An arginine on a loop of the target, a bacterial DUF4440 domain-containing protein, stood beside a patch of nonpolar side chains carried mostly on strands. A 65-residue helical minibinder was modelled against this site and varied one change at a time. Every structure and every effect on binding described here was predicted by computation, and none was measured.

Target sequence: MNNGKSEQELISLSNEKWRWMSECKIDSLNSLFHEKAVFVHMGATMSKEQELDVIRSGRIHYKDVDIQEVSVPFIGETTVILLSKIRLVAVVGGNEVTNPFVVTEVYVKQNDTWMLASLSFTRLLTP

Starting binder sequence: MSAERRREILAEIRERFPDHYAAALAHARENGIDLSDPAQADEHWNSVIDAFQWGQELAAIRRRQ

Predicted complex (target, then binder):
């Protein structure tokens, strides 16, 4: 598979991930997340189970994601570091907030399937 | 988030989290944000409030998990 087709596959998967997070599609997210996935929210580290719990419970609701820039560097054929500059509208603890981030998503290909191994939110000091 | 709610949160930051408030003032100074200009001040403090609310919720989640 050439990089152009694989790049579009990863971009599409990342877009679906944001939609699933917004719609609380827990089964879809569970299938996408690697069993050892780790999530970092501005320095706070969460396991796969903890991330699914905050989405399921609505403690963090990903209301709207505006993806402004994306890059999809491949490391070999089975590892991708997808970087997105986003503007995220989220409801956290019942309060709607808007924050600019660079989001790092690490994908690994296992058994011909791309899985999310890590996602990190780095808050931008300016938009 | 309503303007009233934002004022409540900013007051909480100022009174109960003085180190965060001081850091927000230093950030404005270091980045040339003119807090005497109402538009720049609003943008600055809204950004501080939004980041603070996320941090507070993460701390609450960690305490319960």
């Amino acid at each position: 598979m050439n990089n152009g087709k694989s790049e579009q596959e990863l971009i599409s998967l990342s877009n679906e991930k944001w939609r699933w997070m917004s719609e609380c599609k827990i089964d879809s997210l569970n299938s996408l997340f690697h069993e050892k996935a780790v999530f970092v929210h501005m320095g706070a580290t969460m396991s796969k189970e903890q991330e699914l719990d905050v989405i399921r419970s609505g403690r963090i609701h990903y209301k709207d994601v505006d993806i402004q820039e994306v890059s999809v560097p491949f490391i070999g054929e089975t590892t991708v570091i997808l970087l997105s500059k986003i503007r995220l509208v989220a409801v956290v603890g019942g309060n709607e907030v808007t924050n600019p981030f660079v989001v790092t998503e690490v994908y690994v290909k296992q058994n011909d399937t791309w899985m999310l191994a890590s996602l990190s939110f780095t808050r931008l000091l300016t938009p | 988030m309503s303007a009233e709610r934002r004022r409540e949160i900013l007051a909480e930051i100022r009174e109960r989290f003085p180190d965060h408030y001081a850091a927000a003032l230093a950030h404005a100074r270091e980045n040339g944000i003119d807090l005497s200009d109402p538009a720049q001040a609003d943008e600055h403090w809204n950004s501080v409030i939004d980041a603070f609310q996320w941090g507070q919720e993460l701390a609450a989640i960690r305490r319960r998990q």

The starting binder met the target almost entirely through its third helix, which ran from the target's Arg123 across the nonpolar patch to the loop arginine, Arg59. Each variant was compared with the parent sequence, meaning the best design up to that point, and a change was carried forward only if it improved the ranking.

The first variant changed binder alanine 51 to glycine in the third helix, where the alanine had rested against the target's Arg123. It ranked about level with the parent sequence and was not kept. Gly51 gave up that contact and made a backbone hydrogen bond to target Asn99, while binder Gln65 came against target Gln50. The small losses and gains may have cancelled.

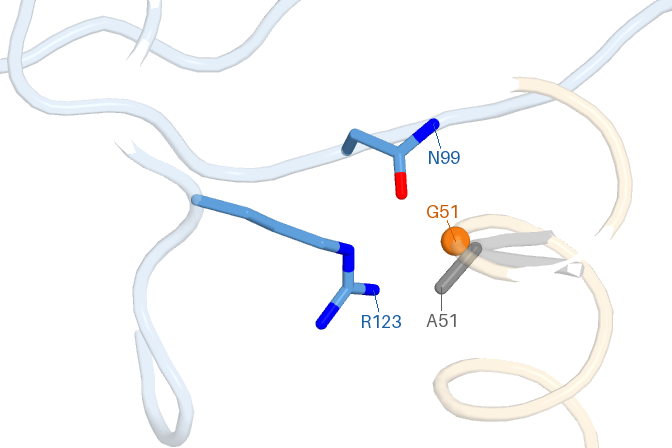
Alanine 51 to glycine, with the old side chain in gray, the new residue in orange, and target Asn99 and Arg123 in blue. These views use one predicted model apiece and draw its polar contacts as dashes; some don't hold up in repeat predictions, and the text doesn't count them.

In the binder's second helix, histidine 20, which had no stable contact with the target, was changed to tyrosine. This variant was predicted to bind worse. It could not be placed on the target with confidence, and the contacts offered no explanation for the decline.

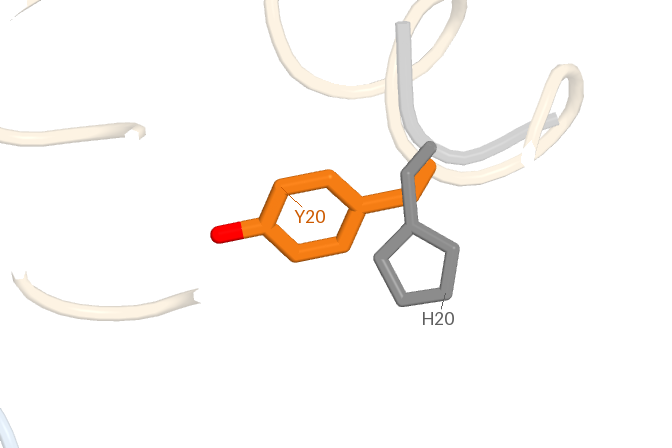
Histidine 20 to tyrosine, with no target residue near enough to be drawn.

The change of alanine 39 to aspartate involved a third-helix position that also lacked a lasting target contact. The ranking was essentially unchanged, and alanine was retained. Asp39 found no partner either, and although binder Gln65 now touched and hydrogen-bonded to target Gln50, this brought no evident benefit.

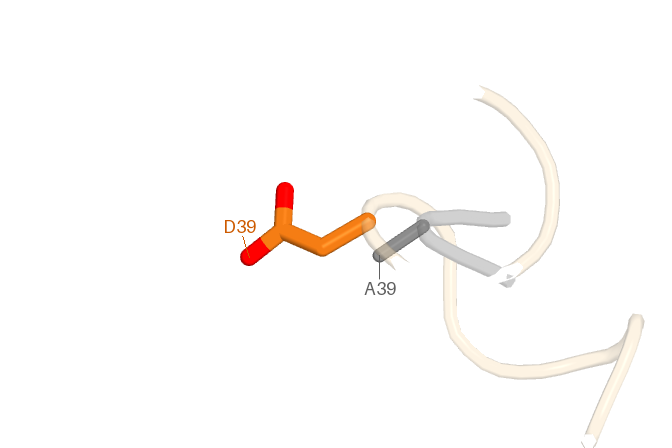
Alanine 39 to aspartate, with no target residue within drawing distance.

Near the end of the third helix, binder arginine 64 was changed to glutamate. The arginine had lain close to the target's Arg59. The variant ranked higher and became the parent sequence. Glu64 formed a salt bridge with Arg59, so the likely reason was that an attraction had replaced the repulsion between two positive charges. Binder Ala51 also gained a backbone hydrogen bond to target Asn99.

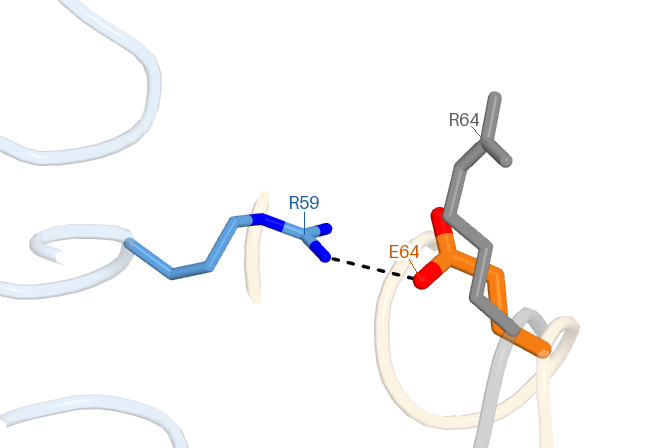
Arginine 64 to glutamate, shown with target Arg59.

One helical turn away, binder isoleucine 61, which leaned on target Arg59 in the parent sequence, was changed to valine. The change was computed to be unfavorable. Val61 touched the target's Val54 instead of Arg59, suggesting that a side chain one carbon smaller could no longer cover the nonpolar stem of the arginine.

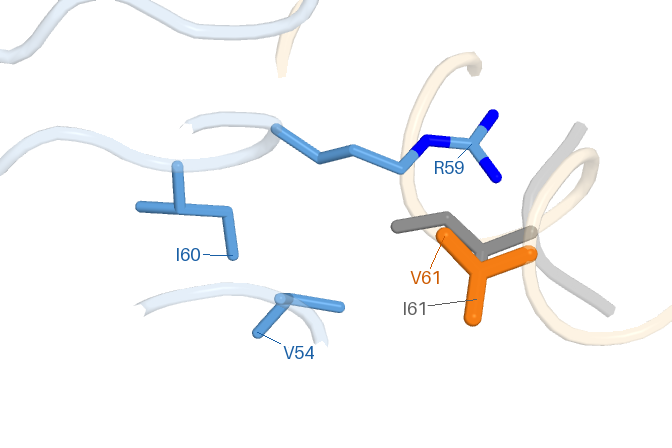
Isoleucine 61 to valine, shown with target Val54, Arg59 and Ile60.

Binder aspartate 50 was next changed to glutamine. The aspartate had lain along a target strand, touching Val97 and Thr98, hydrogen-bonding to the backbone of Thr98 and making a backbone hydrogen bond to Asn99. The variant scored far below the parent sequence. No reliable bound arrangement emerged. A short, charged carboxylate probably suited the strand's backbone in a way that the longer, neutral amide did not.

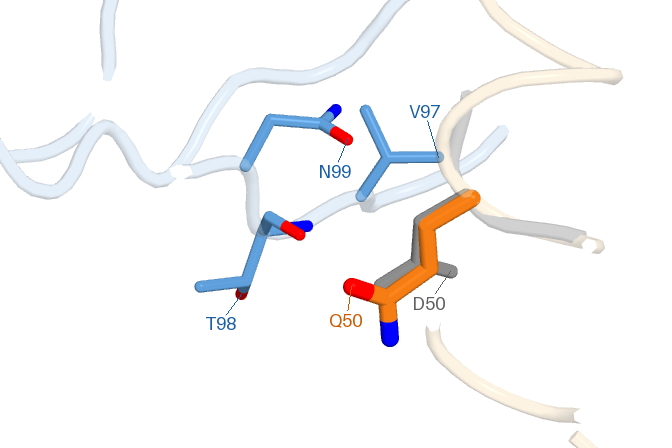
Aspartate 50 to glutamine, shown with target Val97, Thr98 and Asn99.

Alanine 60 of the binder, which only grazed target Arg59, was changed to tyrosine. The result ranked lower than the parent sequence. Tyr60 made no persistent contact with the target, so the large ring apparently added nothing to the interface, although the contacts did not show why it carried a cost.

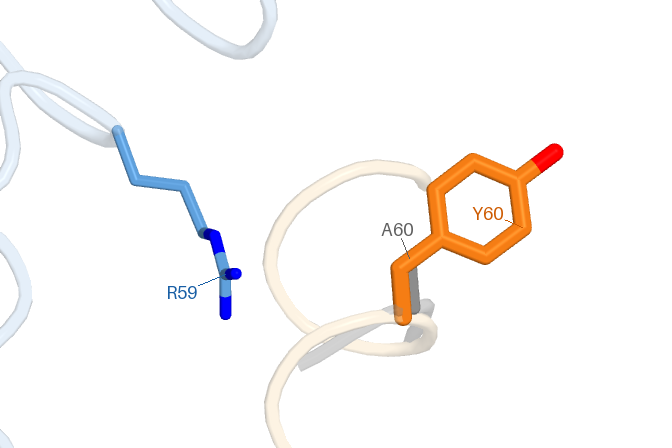
Alanine 60 to tyrosine, shown with target Arg59.

Another variant changed binder glutamate 57 to tyrosine. The glutamate had formed a salt bridge with target Arg59 and had lain against Val92 and Gly93. This design was predicted to bind worse. Tyr57 still touched those residues but could not form the salt bridge, which pointed to the lost negative charge as the cause. Nearby packing also shifted: target Ile60 passed from binder Trp54 to binder Leu58, which lost touch with target Ala44.

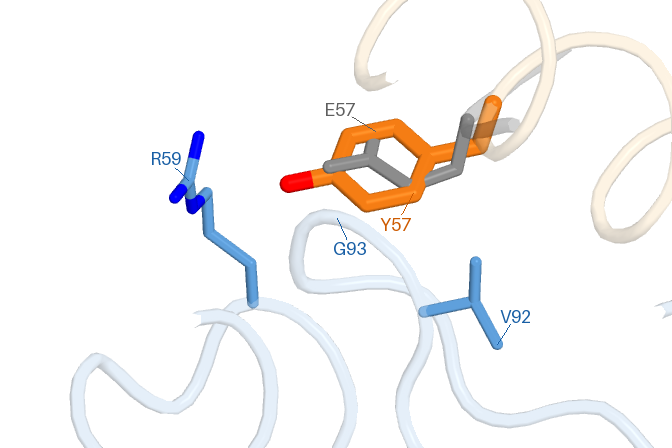
Glutamate 57 to tyrosine, shown with target Arg59, Val92 and Gly93.

At the middle of the interface, binder tryptophan 54 was changed to alanine. Its ring had sat among the target's Met42, Ile60, Leu88, Ala90, Val92 and Phe101. The change was computed to be strongly unfavorable. The binder's position became uncertain, most likely because a methyl group could not fill the nonpolar hollow that the indole had occupied.

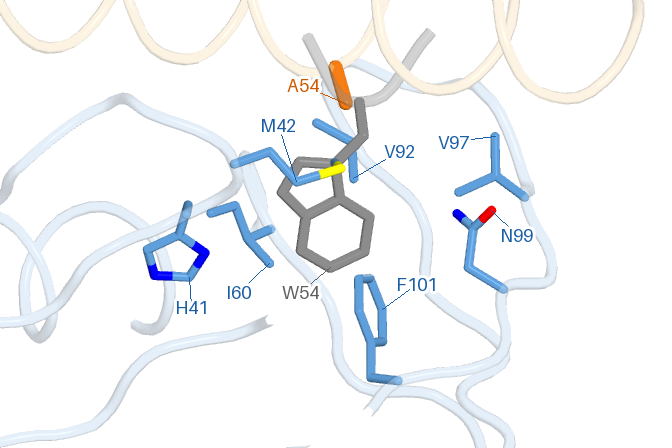
Tryptophan 54 to alanine, shown with target residues including Met42, Ile60, Val92 and Phe101.

Histidine 27, which reached from the binder's second helix to target Leu125, was changed to phenylalanine. The variant scored about the same as the parent sequence and was not carried forward. Phe27 lay against the same leucine, so this peripheral contact seemed to accept either ring.

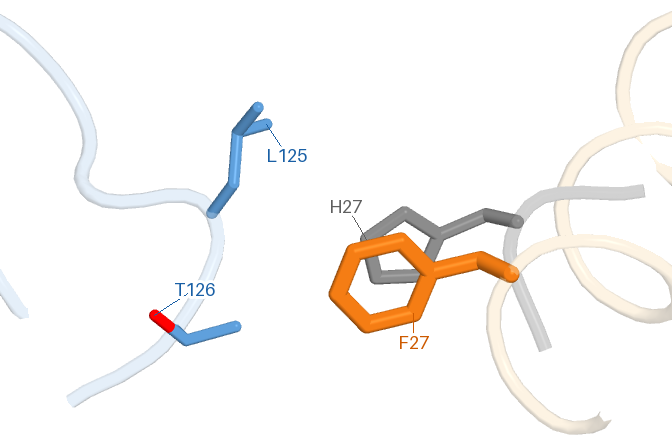
Histidine 27 to phenylalanine, shown with target Leu125 and Thr126.

Back in the third helix, binder glutamine 53 was changed to asparagine. The glutamine had rested on target Val97. The variant ranked far worse, and its complex could not be modelled with confidence. Asparagine kept the amide but had one methylene fewer, so it may have presented a polar group where the target's valine was better matched by nonpolar carbon.

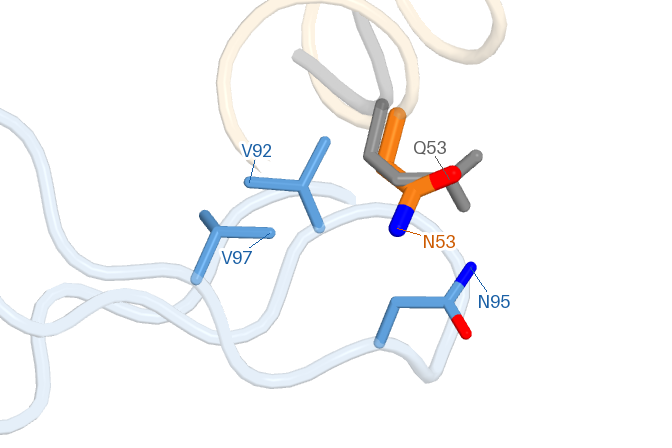
Glutamine 53 to asparagine, shown with target Val92, Asn95 and Val97.

Binder glutamate 57, the salt-bridge partner of target Arg59 and a neighbor of Val92 and Gly93, was then changed to arginine. This variant was predicted to bind much worse. It had no dependable placement on the target, plausibly because the change both removed the salt bridge and set a positive charge beside Arg59. That reading fitted the smaller penalty for neutral tyrosine at this position.

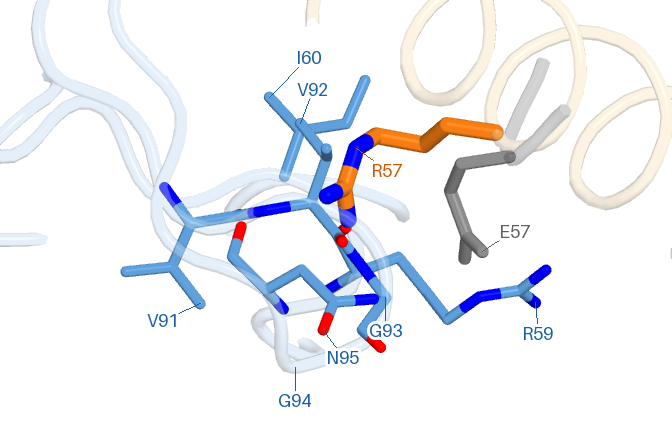
Glutamate 57 to arginine, with the variant superimposed on the pose of the parent sequence and target residues including Arg59, Val92 and Gly93.

Arginine 62 of the binder, a third-helix residue without a consistent target partner, was changed to aspartate. The change was computed to be roughly neutral, and arginine stayed. Asp62 likewise made no regular contact, which probably explained why reversing the charge mattered so little here.

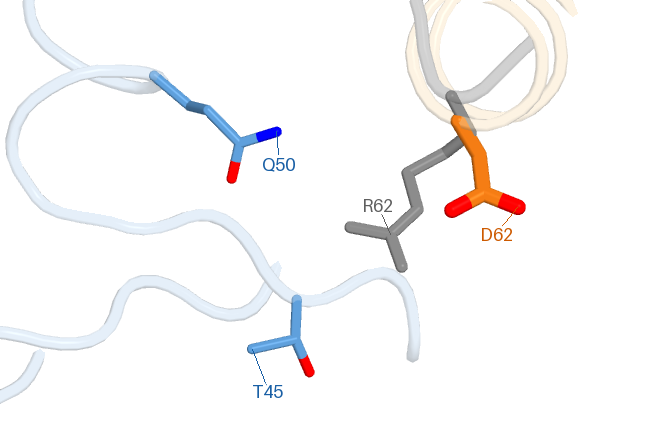
Arginine 62 to aspartate, shown with target Thr45 and Gln50.

The change of glutamine 53 to valine returned to the binder position that lay on target Val97. The variant scored above the parent sequence and replaced it, with Glu64 retained. Val53 touched the target's Val92 and Asn95 as well as Val97, and Arg5 in the binder's first helix gained a hydrogen bond to Asn95. Since valine and asparagine were both shorter than glutamine yet had opposite effects, nonpolar character and shape appeared to matter more than length.

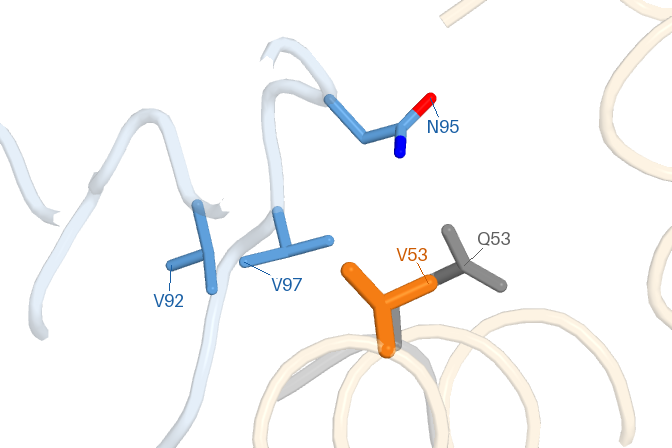
Glutamine 53 to valine, shown with target Val92, Asn95 and Val97.

Binder glycine 55, which followed the tryptophan in the third helix and had no sustained target contact, was changed to aspartate. This design ranked better and became the parent sequence. Asp55 formed a salt bridge with target Arg123, while binder Ser47 lost its hydrogen bonds to that arginine. Binder Glu57 also gained packing against target Arg59, and binder Ile61 against target Met46. The new charge pair presumably helped outweigh the lost bonds, and replacing a flexible glycine may have steadied the helix.

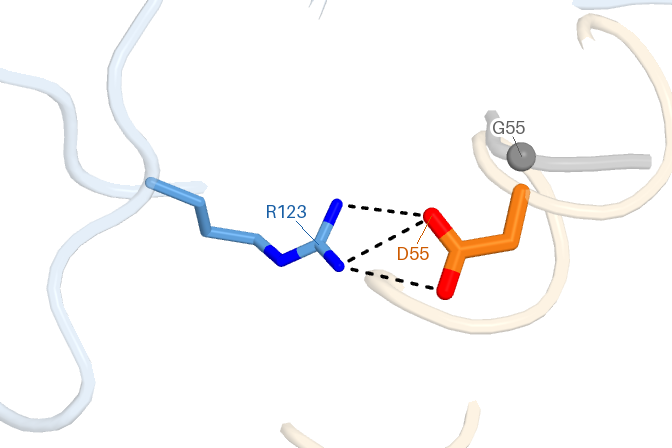
Glycine 55 to aspartate, shown with target Arg123.

On that background, binder aspartate 50 was changed to phenylalanine. The aspartate had touched target Val97 and kept its hydrogen bonds to the Thr98 backbone and to Asn99. The variant ranked lower. Phe50 lay against Val97 and Thr98, and binder Met1 reached target Asn95, but the hydrogen bonds at position 50 were gone. Packing apparently could not make up for them, and together with the glutamine variant this suggested a specific preference for aspartate.

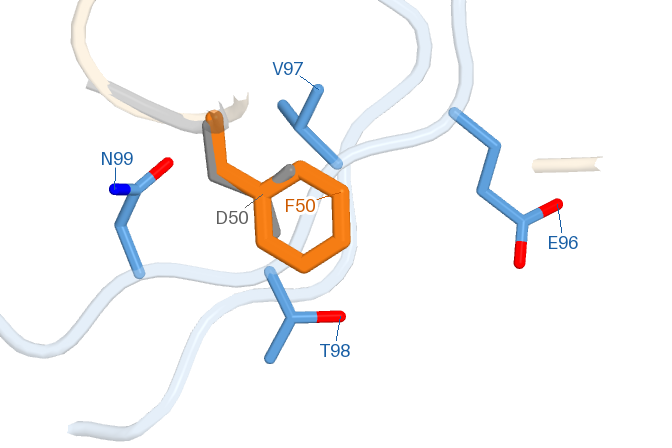
Aspartate 50 to phenylalanine, shown with target Glu96, Val97, Thr98 and Asn99.

The best design overall combined arginine 64 to glutamate, glutamine 53 to valine and glycine 55 to aspartate. It ranked far better than the starting binder, and its interface was predicted with confidence.

Final binder sequence: MSAERRREILAEIRERFPDHYAAALAHARENGIDLSDPAQADEHWNSVIDAFVWDQELAAIRREQ

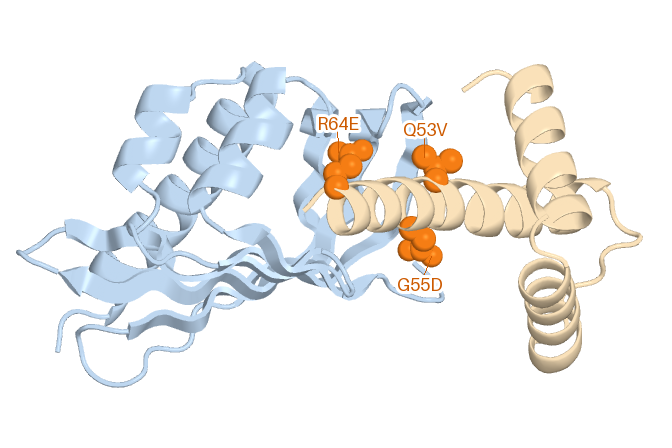
The whole final complex, with the target in pale blue, the binder in pale orange and the side chains that differ from the start as orange spheres.

Taken together, the predictions favored a binding helix with a nonpolar center and acidic residues around it. At the center they favored a large aromatic side chain, binder Trp54, which in the final design lay among target His41, Met42, Ile60, Ala90 and Val92. Beside it, a compact nonpolar Val53 suited target Val92 and Val97. Isoleucine was preferred to valine at binder position 61, against target Met46 and Arg59. Binder Leu58 covered target His41 and Ala44 but was never varied.

Around this center, the predictions favored binder Glu57 and Glu64 facing target Arg59, Asp55 facing target Arg123, and Asp50 bonded to the backbone of target Thr98. Added acids helped only where they had a partner, and made little difference at binder positions 39 and 62. The binder features that the predictions disfavored were a positive charge near target Arg59, loss of the carboxylate at 50 or 57, alanine in place of the ring at 54, a short polar side chain at 53, and tyrosine at 20 or 60.